The target is a stress-response A/B barrel domain-containing protein from Burkholderiaceae, or possibly one domain of it. Its site is a helical stretch and the loops nearby.

Target sequence: MIPSKGPVRHIVLCRFRSEVAAPSRLAFFEQIRRLAEIPEIAFTNFQCGPNISPEGYGLDLADGFMMDFDSRDECFIYLAHPTHRAIVARLIEALEGGVHGLLVFDITLDSHEKPERKTRPVLHQHGNARSSRTAQPHD

Starting design, a 93-residue minibinder: MTKDEIKELLSDVLWLAYPLMQNPDNFKESDEKFDGIMKKLKEEIEDKDERDKVAKLFEDAYDEAKKVAKSNDDDALVTFVKAYRSALKEIKD

Predicted starting complex, target first:
């Protein structure tokens, strides 16, 4: 029994093989982002990028992406789509240890309102996003 | 049974397709779960006309989920999504 209603944030963290360069990693994430152009697929708030935490707790999961679905059912439709499955099959080949380089984590979101615009994405593709080095202390 | 509870059970039926896609030899376990869902619907919806309508929606959704599980075909997924969204709309009001 899955007791979740309301919006879902789908979080995917990746441990790429060391020879997979950053442009290739971003190309995979761009393919995922473009799945929202498919009429049956509906997600919002797509974000992707490298892990910028200096804390050392990333378990070598150095890159990732996330997006929001209106419900777990919309997430399922995305997961089941053949185009998504084809992209993920190729993504897995680029990961250290195949499927073992993939961490998938879904959480439920507060459902009174969905974010309607993307504001100041911290995890978005910032090639030089120094503001993310530590949002707080010595700015 | 509330409409929200019926929608949650329909979502459970949708998600039965996922393990079928991962292991097509696993239909027996999914069929047993589906039968349990159908038993709950038939016991808890008091109005016969509503009960029959909801049961048909769920049976149609599960049949389409099995088709998606056996096919790596965009057309099967599109048909399933339309059937599912139509079923959800029928339950909403």
């Amino acid at each position: 029994m899955i007791p979740s209603k309301g919006p879902v944030r789908h979080i995917v963290l990746c441990r790429f093989r060391s020879e997979v360069a950053a442009p290739s990693r971003l190309a995979f994430f761009e393919q995922i982002r473009r799945l929202a152009e498919i009429p049956e697929i509906a997600f919002t708030n797509f974000q992707c990028g490298p892990n910028i935490s200096p804390e050392g707790y990333g378990l070598d999961l150095a890159d990732g992406f996330m997006m929001d679905f209106d419900s777990r059912d919309e997430c399922f439709i995305y997961l089941a789509h053949p185009t998504h499955r084809a992209i993920v099959a190729r993504l897995i080949e680029a990961l250290e240890g195949g499927v073992h380089g993939l961490l998938v984590f879904d959480i439920t979101l507060d459902s009174h309102e969905k974010p309607e615009r993307k504001t100041r994405p911290v995890l978005h593709q910032h090639g030089n996003a120094r503001s993310s080095r530590t949002a707080q202390p010595h700015d | 049974m509330t409409k929200d509870e019926i929608k949650e059970l329909l979502s459970d039926v949708l998600w039965l397709a996922y393990p079928l896609m991962q292991n097509p030899d696993n239909f027996k376990e999914s069929d047993e779960k589906f039968d349990g869902i159908m038993k709950k619907l038939k016991e808890e919806i008091e109005d016969k006309d509503e009960r029959d309508k909801v049961a048909k929606l769920f049976e149609d959704a599960y049949d389409e989920a099995k088709k998606v599980a056996k096919s790596n075909d965009d057309d099967a997924l599109v048909t399933f999504v339309k059937a599912y969204r139509s079923a959800l709309k029928e339950i909403k009001d």

The target's helix presents hydrophobic F76, I77, L79 and A80, with R72, D73 and E74 at one end and H81, P82 and R85 beyond the other. K5 and E40 lie in loops. The binder meets this surface mainly with helices 1 and 4. Each variant is compared with the incumbent, the best design so far. All structures and outcomes here are computed, with nothing measured in a laboratory.

What happens with E to N at position 8 and L to K at position 77?

Prediction: Binding is reduced. In binder helix 1, E8 forms a salt bridge with target R72, which neutral asparagine cannot do. In helix 4, L77 rests against target A80, H81 and P82, where a charge may fit poorly. The variant has no reliable pose, and either substitution could be responsible.

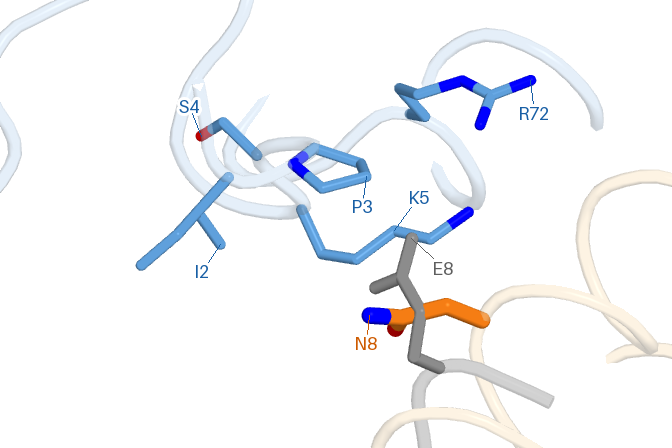
E to N at binder position 8 near target K5 and R72, with the old side chain gray, the new one orange and target residues blue. Only one of the repeated predictions is pictured each time, with dashes for its possible hydrogen bonds; some don't hold up in repeat predictions, and the text doesn't count them.

How does the binder fare with W to M at position 15 and Y to F at position 18?

Prediction: It scores below the incumbent. Both helix 1 residues cover target F76 and L79, and W15 also hydrogen-bonds to the backbone of target R72. The replacements stay hydrophobic but give up a broad ring and hydrogen-bonding groups. That may matter, though the new pose is too uncertain to tell.

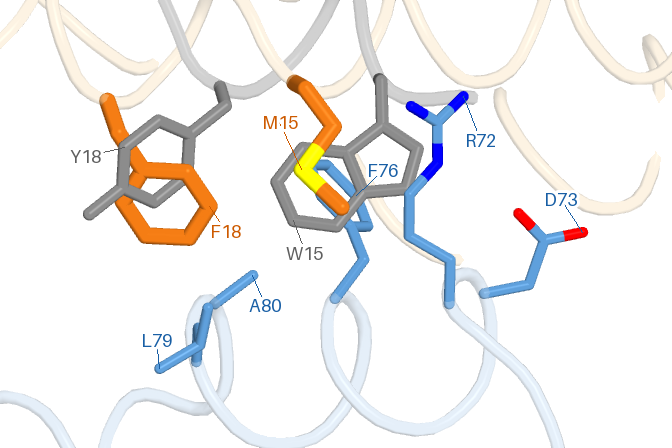
W to M at position 15 and Y to F at position 18, near target R72, F76 and L79.

What about A to K at position 17 with N to G at position 72?

Prediction: Binding is much weaker, with no dependable pose. Binder A17 sits against target F76, plausibly a cramped spot for a long, charged side chain. Binder N72 only grazes target P82 and R85, but glycine could loosen its loop.

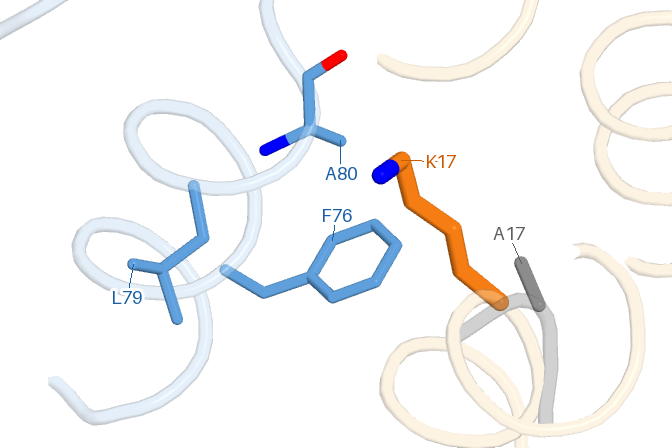
A to K at position 17, overlaid on the earlier pose, near target F76, L79 and A80.

Suppose we make S to D at position 11 and L to I at position 77?

Prediction: The pair is harmful. Binder S11 hydrogen-bonds to target R72 and D73, so aspartate would put one negative charge beside another. Isoleucine branches near the backbone and may fit target A80, H81 and P82 less well than leucine. Without a trustworthy pose, both ideas remain inferences.

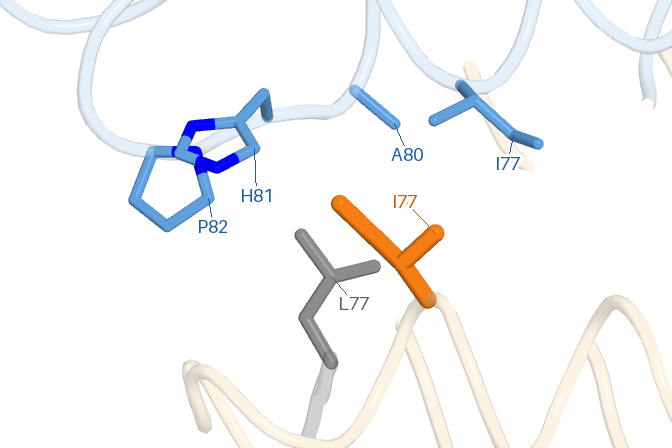
L to I at position 77, near target I77, A80, H81 and P82.

What follows from L to Y at position 14 and M to N at position 21?

Prediction: The variant scores far below the incumbent. Binder L14 and M21 both touch target F76 from helix 1, and M21 extends to target A80 and R85. Tyrosine may crowd the interface, while short, polar asparagine may leave hydrophobic surface uncovered. No convincing pose emerges.

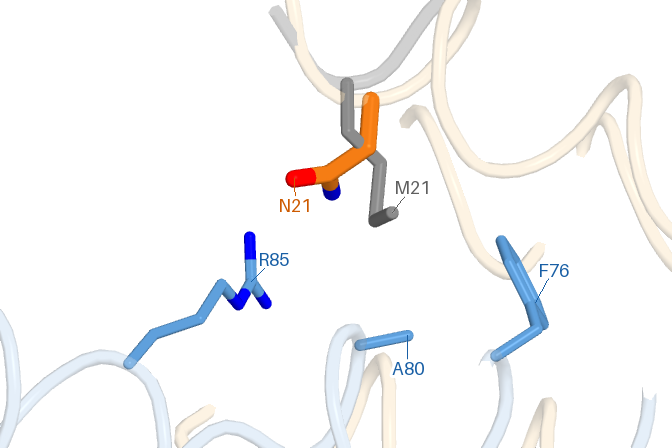
M to N at position 21, overlaid on the earlier pose, near target F76, A80 and R85.

What do D to T at position 73 and V to K at position 78 do?

Prediction: Binding is greatly improved, and this variant becomes the incumbent. Binder loop residue 73 still only brushes target P82, and residue 78 in helix 4 still lies against target E40. Lysine may suit that acidic neighbor, although no salt bridge appears.

Elsewhere, the backbones of binder V68 and A69 gain hydrogen bonds to target R85, and V68 meets target A80. Binder S11 loses its hydrogen bond to target R72, and Y18 its contact with target F76. Helix 3 joining the interface may explain the gain, but neither substitution can be credited alone.

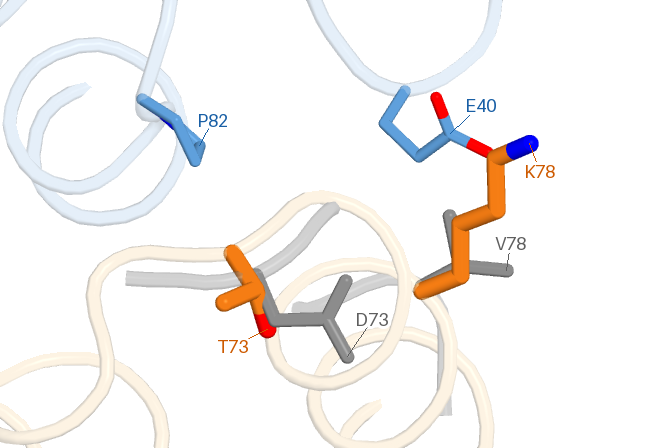
V to K at position 78 and D to T at position 73, near target E40 and P82.

Where do A to E at position 17 and Y to A at position 84 take us?

Prediction: Binding is much weaker, and the pose becomes uncertain. Y84 in binder helix 4 hydrogen-bonds to target D73 and leans on target I77, and alanine has neither the hydroxyl nor the ring for this. Position 17 again receives a charge near target F76, which may add to the cost.

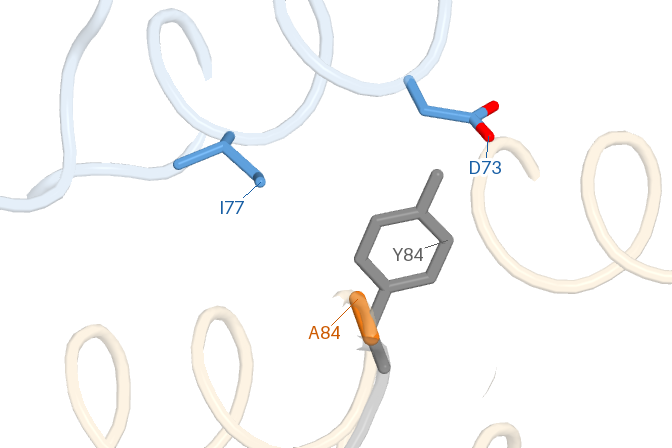
Y to A at position 84, overlaid on the earlier pose, near target D73 and I77.

How about A to S at position 69 and R to I at position 85?

Prediction: The pair is very harmful. The binder's R85, in helix 4, forms a salt bridge with target E74 and a hydrogen bond to the backbone of target E40. Isoleucine can make neither. Binder A69 reaches the target's R85 through its backbone, which serine could in principle also do. The arginine seems the likelier loss, but there is no reliable pose to check.

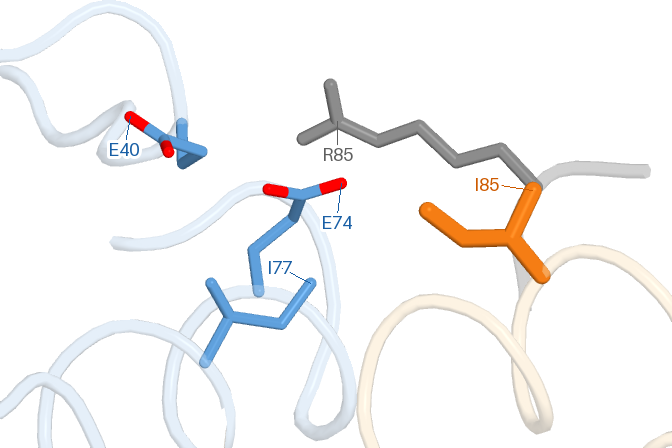
R to I at position 85, near target E40, E74 and I77.

What comes of G to A at position 36 and L to H at position 77?

Prediction: Binding is stronger, giving a new incumbent. Binder H77 keeps leucine's contacts with target E40, A80, H81 and P82, and adds packing and a hydrogen bond to the backbone of target I77. A ring that both packs and hydrogen-bonds may offer what lysine and isoleucine did not. Binder F80 also gains target I77, while M21 loses target F76. Position 36 has no lasting target contact, but alanine could steady helix 2, so the credit may be shared.

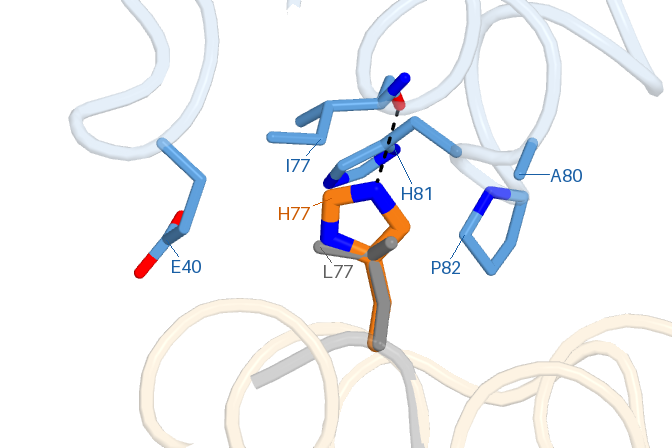
L to H at position 77, near target E40, I77, A80, H81 and P82.

What if we make S to T at position 11 and M to V at position 21?

Prediction: Binding is reduced. Binder T11 keeps the hydrogen bond to target D73, but V21 gives up methionine's hold on target L79, A80 and R85, probably for lack of reach. Binder E8 also loses a backbone hydrogen bond with target R72, and Y84 slips off target I77.

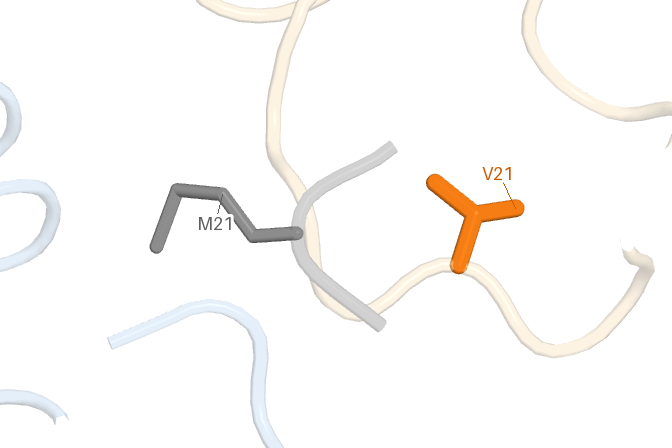
M to V at position 21, with the old binder overlaid on the new pose and no target residue close enough to draw.

What is the effect of D to E at position 74 and F to W at position 80?

Prediction: Binding is essentially unchanged, and the incumbent stays. In binder helix 4, the longer E74 reaches target H81 and T83, and W80 adds target A80 to its contacts with F76 and I77. The pose shifts: binder K78 gains a salt bridge with target E40, while E8 loses its bridge with target R72. Gains and losses appear to cancel.

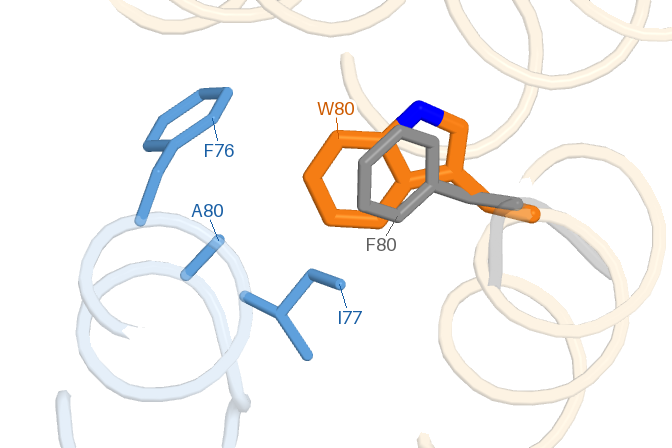
F to W at position 80, near target F76, I77 and A80.

And M to Q at position 21 together with F to W at position 80?

Prediction: This variant scores below the incumbent. Binder Q21 only skims target A80 and R85, W80 trades target I77 for A80, and E8 swaps its salt bridge from target R72 to K5. Since tryptophan was tolerated in the previous pairing, suspicion falls on polar glutamine replacing methionine.

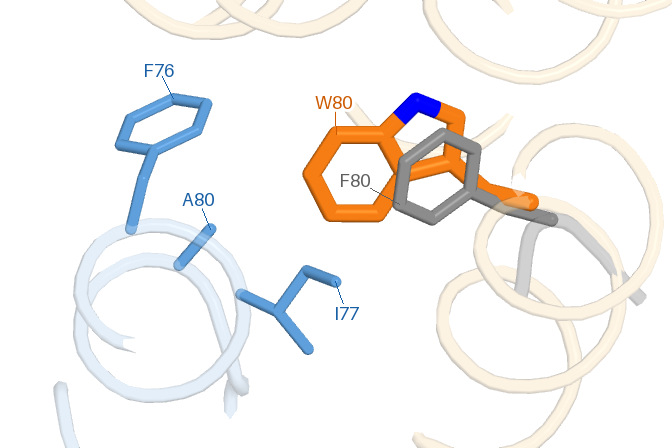
F to W at position 80, with the old binder overlaid on the new pose, near target F76, I77 and A80.

What results from Q to K at position 22 and D to E at position 74?

Prediction: The pair is harmless but brings no clear gain, so it is not kept. Binder residue 22 makes no stable target contact in either form. Binder E74 settles against target H81, a peripheral contact that seems to count for little.

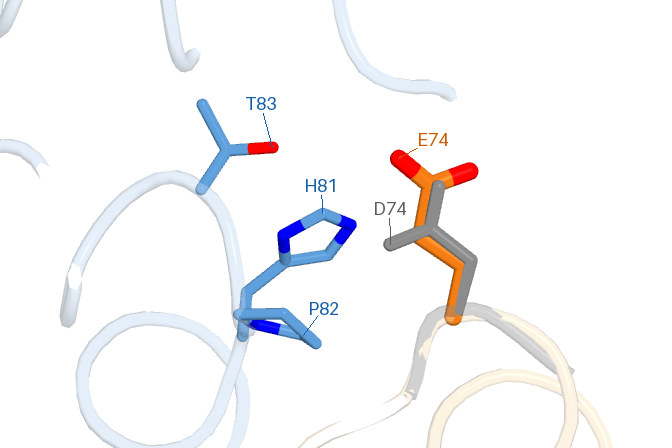
D to E at position 74, near target H81, P82 and T83.

How do L to M at position 14 and M to V at position 21 play out?

Prediction: Binding is weaker. Binder M14 adds contact with target F76. V21 touches target R85 and gains a backbone hydrogen bond there, but leaves target L79 and A80. Binder K78 and F80 also lose their packing on target E40 and I77. The extra reach at position 14 apparently cannot compensate.

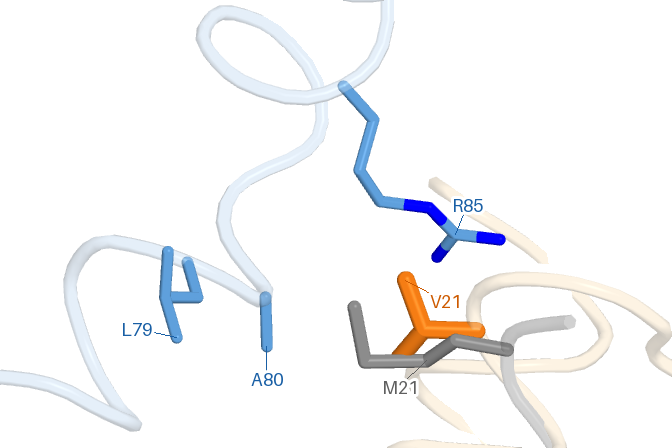
M to V at position 21, near target L79, A80 and R85.

What should we expect from W to E at position 15 and M to V at position 21?

Prediction: Binding is sharply reduced. Binder E15 gains a salt bridge with target R72 but abandons target F76, L79 and the backbone hydrogen bond. V21 also misses L79. The drop exceeds those of the earlier V21 variants, suggesting that a charge pair is a poor exchange for tryptophan's broad cover.

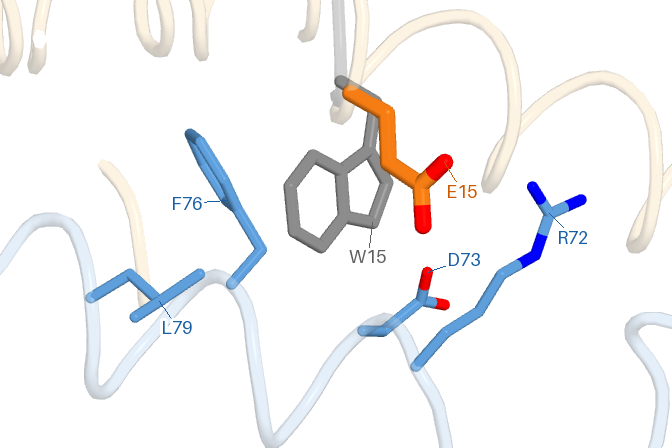
W to E at position 15, near target R72, D73, F76 and L79.

What happens with A to S at position 69 and H to P at position 77?

Prediction: The variant falls far below the incumbent and has no dependable pose. Proline removes histidine's packing and its hydrogen bond to target I77, and could distort binder helix 4. Serine at binder position 69 has now appeared in two heavy losses, so it cannot be cleared.

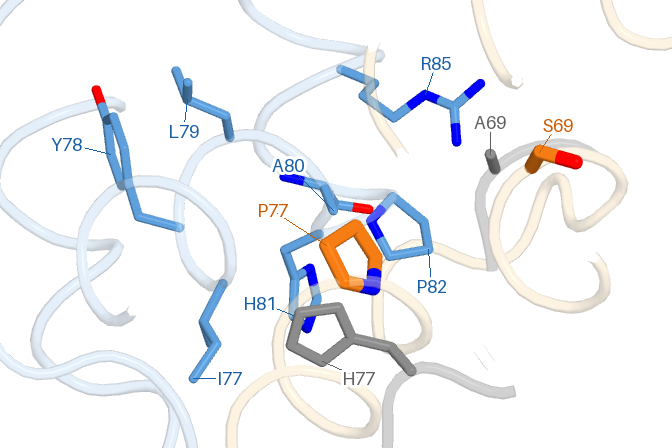
H to P at position 77 and A to S at position 69, overlaid on the earlier pose, near target I77, A80, H81, P82 and R85.

How does E to D at position 8 fare alongside M to V at position 21?

Prediction: Binding is reduced. Binder D8 keeps the charge but loses steady contact with target K5 and R72, presumably because it is shorter. V21 touches target A80 and R85 but again misses L79. Either shortening could contribute.

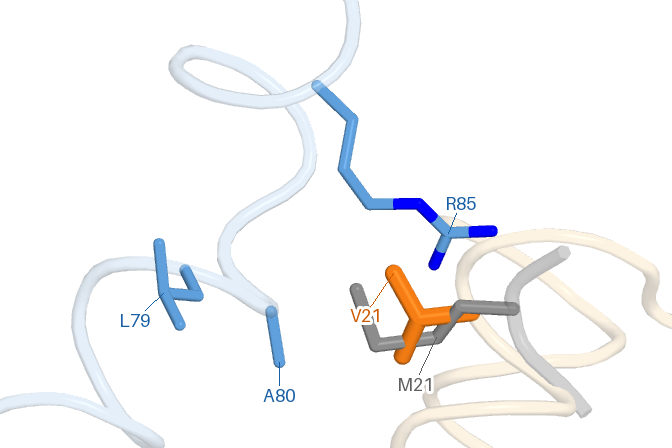
M to V at position 21, near target L79, A80 and R85.

The best design overall carries G to A at position 36, D to T at position 73, L to H at position 77 and V to K at position 78. Its predicted binding is far stronger than the start's, with a confidently modelled interface.

Final design: MTKDEIKELLSDVLWLAYPLMQNPDNFKESDEKFDAIMKKLKEEIEDKDERDKVAKLFEDAYDEAKKVAKSNTDDAHKTFVKAYRSALKEIKD

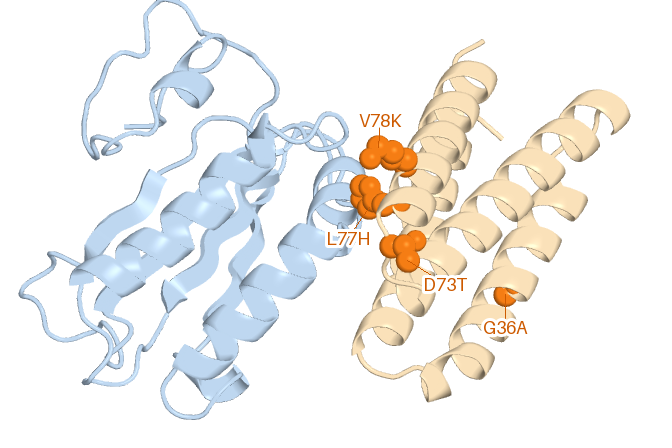
The final complex, with the target pale blue, the binder pale orange and side chains that differ from the start as orange spheres.

So what does this target want? Every variant pairs two substitutions, so lessons about single positions are inferences. The predictions favor broad hydrophobic cover over target F76, I77, L79 and A80, supplied by the binder's aromatic W15, Y18 and F80, its long M21 and its compact V81.

Around that core, they favor matched polar groups. Binder E8 and D12 pair with target R72, the hydroxyls of S11 and Y84 meet target D73, and the binder's R85 bridges to target E74. Histidine at binder position 77 both packs and hydrogen-bonds, K78 lies beside acidic target E40, and the backbone of helix 3 engages the target's R85.

The predictions weigh against shortening binder positions 8, 15, 21 or 84, adding charge at 15 or 17, removing it at 85, and placing proline at 77. Positions 22 and 74 appear tolerant but offer little predicted gain.